# Side-chain changes at a nanobody interface with Parolsenella ribosome silencing factor

The surface that this nanobody covers on the ribosome silencing factor of Parolsenella consists mainly of a long C-terminal loop, together with a strand and parts of nearby helices. It mixes acidic residues with small hydrophobic patches and a few arginines.

Target sequence: MTQPMDVAREAALAADAKKATDIVALDVRGLSDVADAIVVCTAANSRLASSVVDEVEDRLRSRFGLSALSVTGENDGPWVLADFGDVLVHVFSPEGRDYYRIERLWGDAPAIDVAFED

Starting nanobody: QVQLQESGGGLVQPGGSLRLSCAASGRTLRSFNMGWFRQAPGKGREFVASIDYSGDTTDYTDSVKGRFTISRDNAKNTMYLQMNNLKPEDTATYYCARAKKVSLTRSEEDYDHWGQGTQVTVSS

This is the structural model for those sequences.
């Protein structure tokens, strides 16, 4: 049985493995109509953003048998969204992260405790 | 589970400076907002300062603004409070804490892990 919080943790770990920064995972159950968890991170450039999305997709498929329903914004743009149903993964350029600050929409959401490697 | 340990407290004269550290072990702090609180004898615990997970956004209680600076070094898993121009009113036990949510907050109930505290005494 796949738990959205475990999916979010794995997505955050995948993003970290590909050198994304400012990684935050949010438990949005009861706050969002469209997801149970949201992962937000920053990738320094579009090549890194693609690498982050690829790694997230690989790990979620490998561990949970879970494929993205869609991936939008994948072209030198400031904001990529990989939609896994109950879990949304947002990858921003540094400029996009600073401009949109979408995690502020979920300010009351508990932060998910991810065991990042030291 | 994260363990938080404050250090850097001590006795200092009015106008002096101290730098408090909050070292974390067991779990990295880099995805969490953090805060400093203080408790003077016979008083409730009060908010001092908070800092977001990236270090870019800070908040301070009015009585310390301009004198205290909160910062963090996520690579060292450590948060700091630089305290300048200390006054006798700053005498308290200082606690660091990890926030439960992504908005900065002054409310102690929004923090779920606390250090044991370090004493700061400002006395002539």
């Amino acid at each position: 049985m796949t738990q959205p919080m475990d999916v979010a943790r794995e997505a955050a770990l995948a993003a970290d493995a590909k050198k994304a920064t400012d990684i935050v995972a949010l438990d949005v159950r009861g706050l969002s109509d469209v997801a149970d968890a949201i992962v937000v991170c920053t990738a320094a450039n579009s090549r890194l953003a693609s690498s982050v999305v690829d790694e997230v997709e690989d790990r979620l498929r490998s561990r949970f048998g879970l494929s993205a329903l869609s991936v939008t914004g994948e072209n030198d743009g400031p904001w990529v969204l990989a939609d896994f149903g109950d879990v949304l993964v947002h990858v921003f350029s540094p400029e996009g992260r600073d401009y949109y600050r979408i995690e502020r929409l979920w300010g009351d959401a508990p932060a998910i405790d991810v065991a990042f490697e030291d | 589970q994260v363990q938080l340990q404050e250090s850097g407290g001590g006795l200092v004269q009015p106008g002096g400076s101290l730098r408090l550290s909050c070292a974390a072990s067991g779990r990295t702090l880099r995805s969490f907002n953090m805060g400093w609180f203080r408790q003077a004898p016979g008083k409730g615990r009060e908010f001092v300062a908070s800092i977001d997970y990236s270090g870019d956004t800070t908040d301070y209680t009015d009585s310390v603004k301009g004198r205290f600076t909160i910062s963090r070094d996520n690579a060292k898993n450590t948060m700091y409070l630089q305290m300048n121009n200390l006054k006798p009113e700053d005498t308290a036990t200082y606690y660091c804490a990890r926030a439960k949510k992504v908005s900065l907050t002054r409310s102690e109930e929004d923090y779920d892990h606390w250090g044991q505290g370090t004493q700061v005494t400002v006395s002539s």

Residues are numbered sequentially along each chain, not by an antibody scheme. All structures and outcomes here are computed predictions, not laboratory measurements. Each step makes a change to the best design so far, the incumbent, and is compared with it.

## Charged and polar contacts of the three loops

Step 1 changes Y to R at position 53 in CDR2, where the tyrosine lies against target D22 and V24 and hydrogen-bonds to R97 and E103. The change is predicted to impair binding. The arginine keeps the V24 contact and forms salt bridges with D22 and E103, but it sits close to the like charge of target R97, and that repulsion may outweigh the new pairings. Binder R27 also stops packing against target D113.

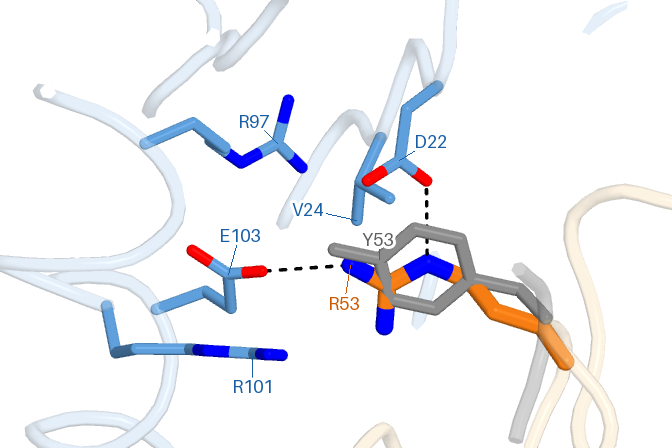
Y to R at position 53, with the old side chain in gray, the new one in orange, and target D22, V24, R97, R101 and E103 in blue. Each close-up shows one of several predicted models, with close polar atoms joined by dashes; the description keeps to bonds found in a majority of the models.

Step 2 changes R to D at position 30 in CDR1. The arginine forms a salt bridge with target D16 and rests on F116. Predicted affinity is far lower. The variant cannot be placed reliably on the target, so its contacts are unknown, but an acid facing D16 would plausibly turn attraction into repulsion.

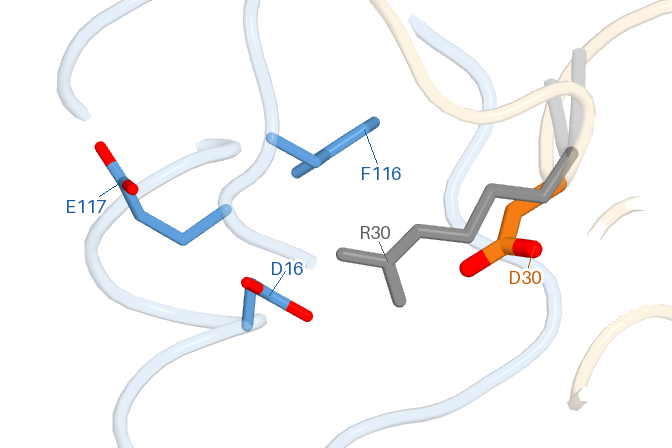
R to D at position 30, with target D16, F116 and E117.

Step 3 changes K to V at position 101 in CDR3, whose lysine lies along target D108 and pairs with its charge. The variant is predicted to bind much worse. Its position on the target is uncertain, although losing the salt bridge is a likely cost.

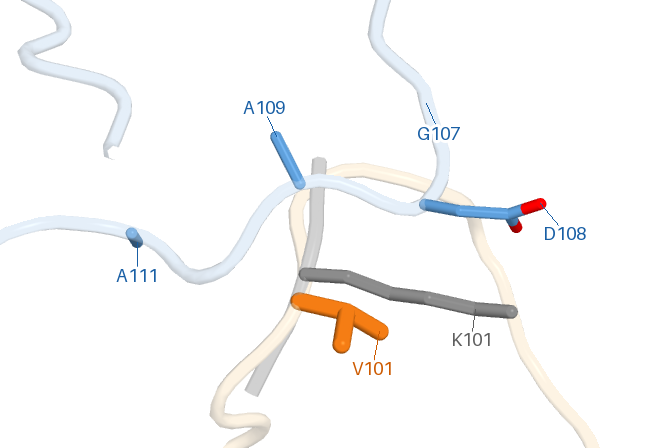
K to V at position 101, with target G107, D108, A109 and A111.

Step 4 changes the same D108 partner, K to G at position 101. This design underperforms in silico. The glycine only grazes target A109, P110 and A111. Both replacements give up the positive charge, which suggests that it matters, and valine may cost more because its branched side chain suits the loop poorly.

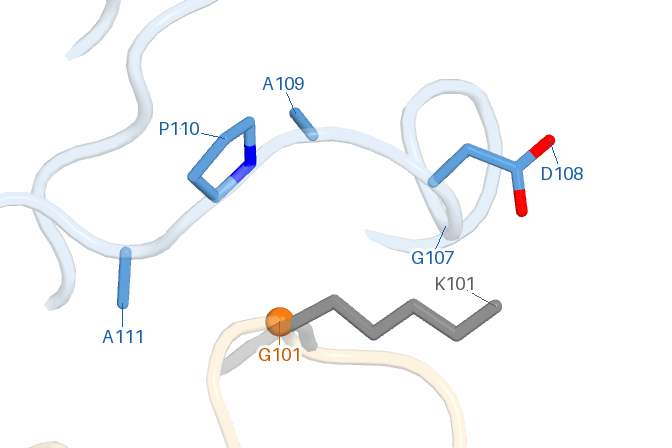
K to G at position 101, with target G107, D108, A109, P110 and A111.

Step 5 changes K to Y at position 100, where the binder's backbone hydrogen-bonds to that of target A111. Predicted affinity is lower, and the starting design remains the incumbent. No dependable bound arrangement emerges, and the original contact does not explain the result, since tyrosine has the same backbone groups.

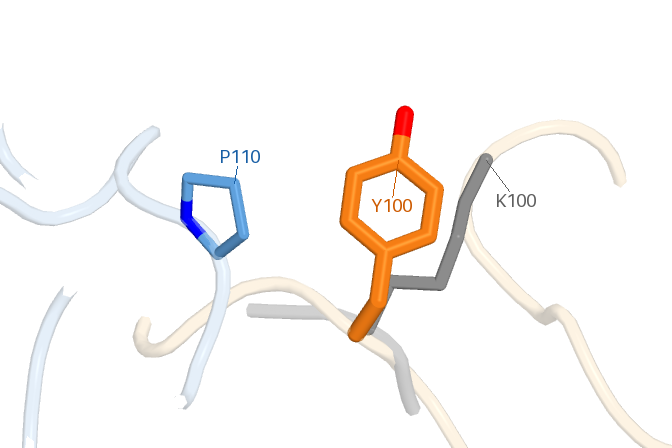
K to Y at position 100, with target P110.

## CDR1 and the target's C-terminal end

Step 6 changes T to S at position 28, where the threonine rests against target F116. The change is predicted to improve binding and is carried forward. The serine makes only light contact with target D118, while binder R30 gains a salt bridge to that residue. Removing a methyl group may let the target's acidic end settle nearer the arginine.

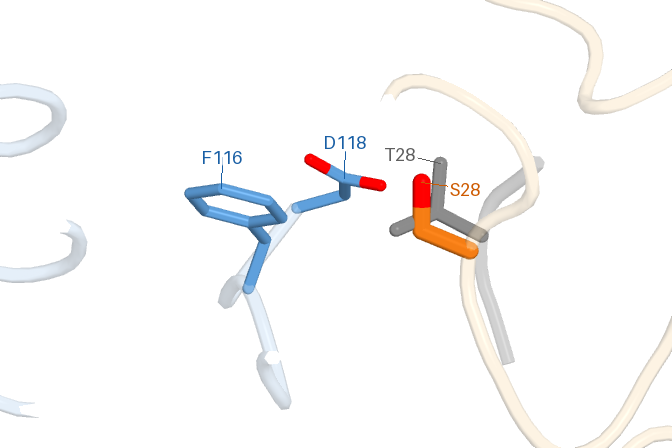
T to S at position 28, with target F116 and D118.

Step 7 changes R to Q at position 30, whose arginine now pairs with target D16 and D118 and still lies on F116. The variant is predicted to bind worse than the incumbent. Glutamine preserves the F116 contact but cannot form the salt bridges. Together with the larger loss for aspartate, this points to positive charge as the useful property here.

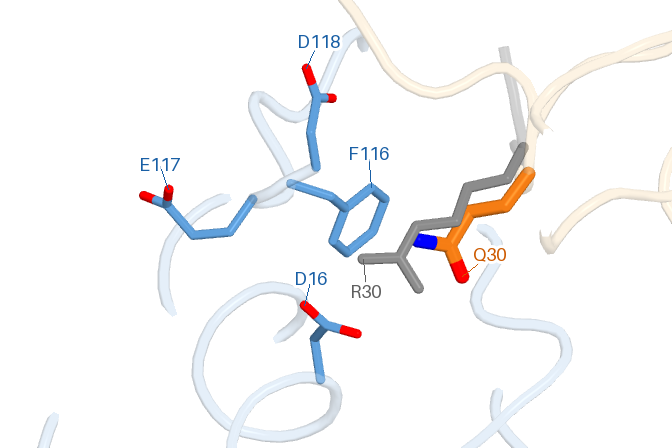
R to Q at position 30, with target D16, F116, E117 and D118.

## CDR2 and its neighboring loops

Step 8 changes S to I at position 54 in CDR2, where the serine only brushes target D22. The design outperforms the incumbent in silico and replaces it. The isoleucine packs against D22, which binder Y53 no longer does, and binder S31 gains contact with target V24. The larger nonpolar side chain probably gives a closer fit across this patch, even though its own partner is an acid.

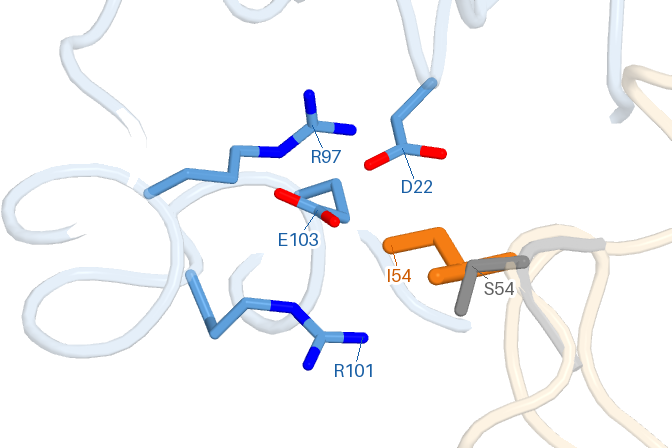
S to I at position 54, with target D22, R97, R101 and E103.

Step 9 changes S to G at position 107 in CDR3, a serine with no persistent contact with the target. Predicted affinity is about the same, and the change is not kept. The glycine makes no lasting contact either, which probably accounts for the neutral result.

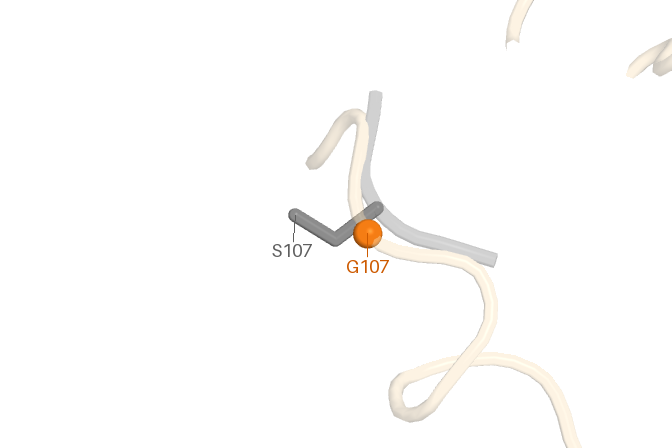
S to G at binder position 107, with no target residue near enough to draw.

Step 10 changes M to A at position 34 in CDR1, where the methionine does not consistently touch the target. Predicted binding is essentially unchanged, so the incumbent stands. The alanine also stays out of the interface. A hydrogen bond appears between binder T57 and target R104, without evident net benefit.

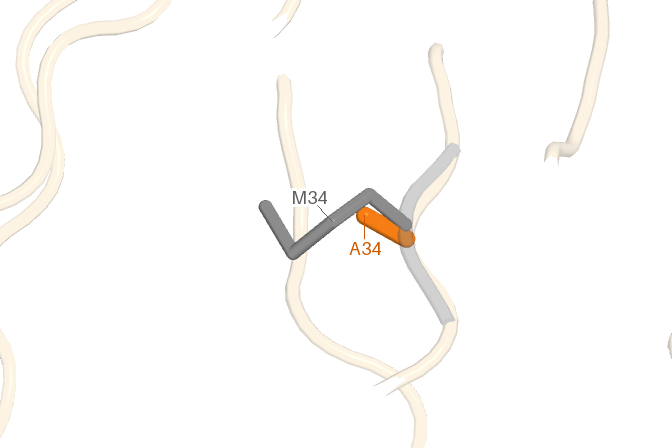
M to A at position 34, with no target residue within drawing range.

## Aromatic and aliphatic contacts

Step 11 changes F to Y at position 32 in CDR1, whose ring lies against target A111 and D113. The change is predicted to impair binding. Tyrosine still rests on A111, but trades packing against D113 for hydrogen bonds to its side chain and backbone. These bonds may not repay the cost of removing water from the hydroxyl.

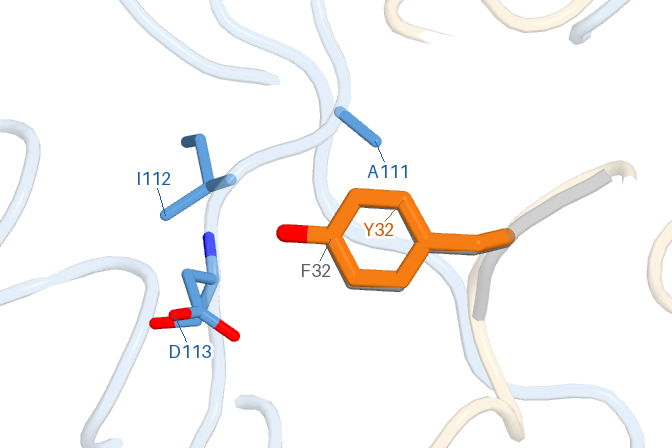
F to Y at position 32, with target A111, I112 and D113.

Step 12 changes F to R at position 32, replacing the same ring over target A111 and D113. The variant underperforms in silico. Arginine touches A111 and forms a salt bridge with D113, an acid that binder R27 and R98 already pair with in the incumbent. Binder R30, S31 and Y53 gain contacts, but S31 leaves target V24 and binder V102 loses its backbone hydrogen bond to target A109. The extra charge apparently does not make up for the ring's fit.

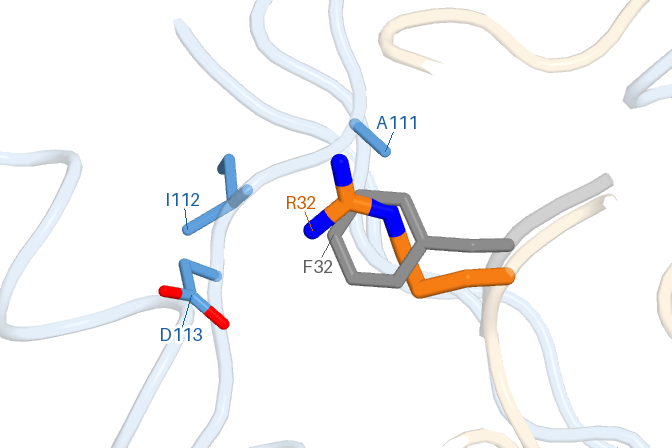
F to R at position 32, with target A111, I112 and D113.

Step 13 changes F to S at position 32, putting a small polar group in place of that ring. Predicted affinity is lower. Serine holds no stable contact with the target, and although binder Y53 regains target D22, the same S31 and V102 contacts are lost. All three replacements are consistent with a site that prefers a nonpolar ring.

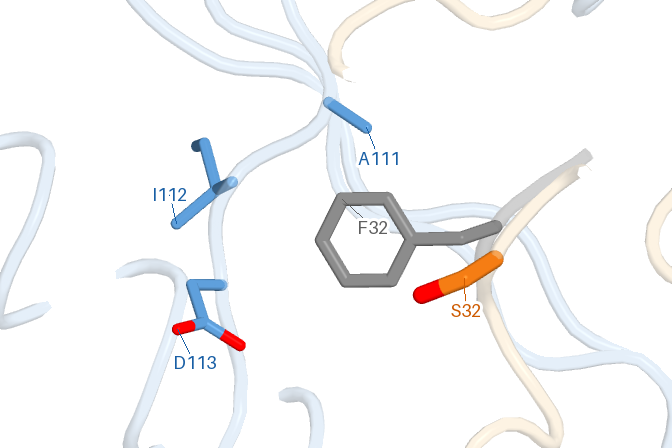
F to S at position 32, with target A111, I112 and D113.

Step 14 changes V to F at position 102 in CDR3. In the incumbent, the valine sits against target L26 and E103, and its backbone hydrogen-bonds to those of target G107 and A109. The variant is predicted to bind far worse. Phenylalanine retains these contacts and adds packing against target V24 and G107, while binder S31 loses V24 and binder Y53 regains target D22. The contacts alone do not explain so large a drop, though the bulky ring may crowd the site.

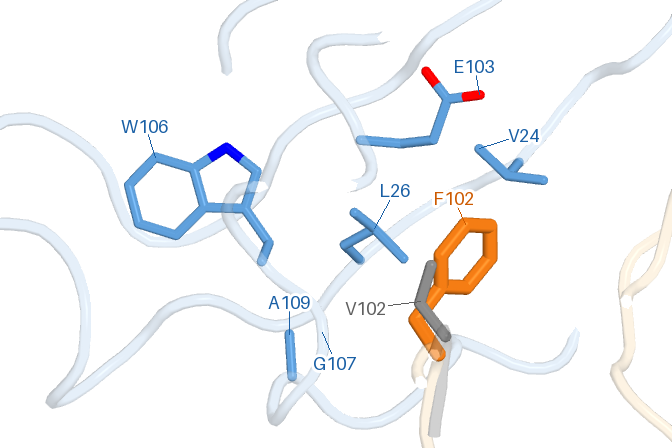
V to F at position 102, with target V24, L26, E103, W106, G107 and A109.

Step 15 changes Y to M at position 53, where the tyrosine now lies on target V24 and hydrogen-bonds to R97 and E103. The change is predicted to impair binding severely. Methionine packs against target D22 and V24 but makes neither hydrogen bond, and binder V102 loses its contacts with target E103 and A109. As with arginine, the likely cost is the loss of a neutral hydroxyl that can engage both a base and an acid.

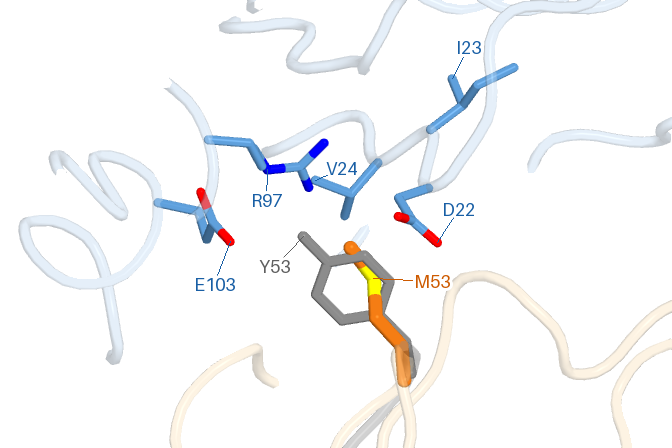
Y to M at position 53, with target D22, I23, V24, R97 and E103.

## The whole interface

The best design carries T to S at position 28 and S to I at position 54. It is predicted to bind far better than the starting nanobody, with moderate confidence in the modelled interface. In this complex, binder S28 hydrogen-bonds to target D118.

Final nanobody: QVQLQESGGGLVQPGGSLRLSCAASGRSLRSFNMGWFRQAPGKGREFVASIDYIGDTTDYTDSVKGRFTISRDNAKNTMYLQMNNLKPEDTATYYCARAKKVSLTRSEEDYDHWGQGTQVTVSS

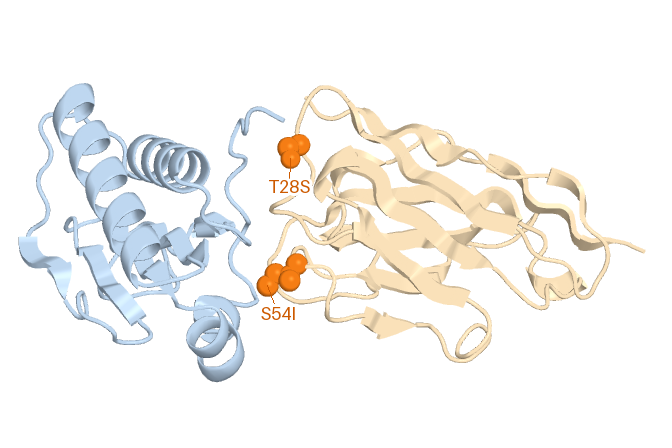
The final complex, with the target in pale blue, the binder in pale orange, and the side chains that differ from the start as orange spheres.

The predictions favor positive side chains opposite particular target acids: binder R30 facing D16 and D118, and binder K101 facing D108. They also favor a nonpolar ring at binder position 32, a tyrosine at 53 linking target R97 and E103, and a compact valine at 102, where CDR3 pairs with the target's backbone. Serine is preferred to threonine at 28, isoleucine to serine at 54, and lysine to tyrosine at 100. The salt bridges of binder R27, D56 and R98 are present in both the starting and final designs, but their contribution is untested.

The predictions disfavor removing or reversing the charge at 30, removing it at 101, placing a large ring at 102, and replacing the aromatics at 32 and 53, even with an arginine that gains a salt bridge.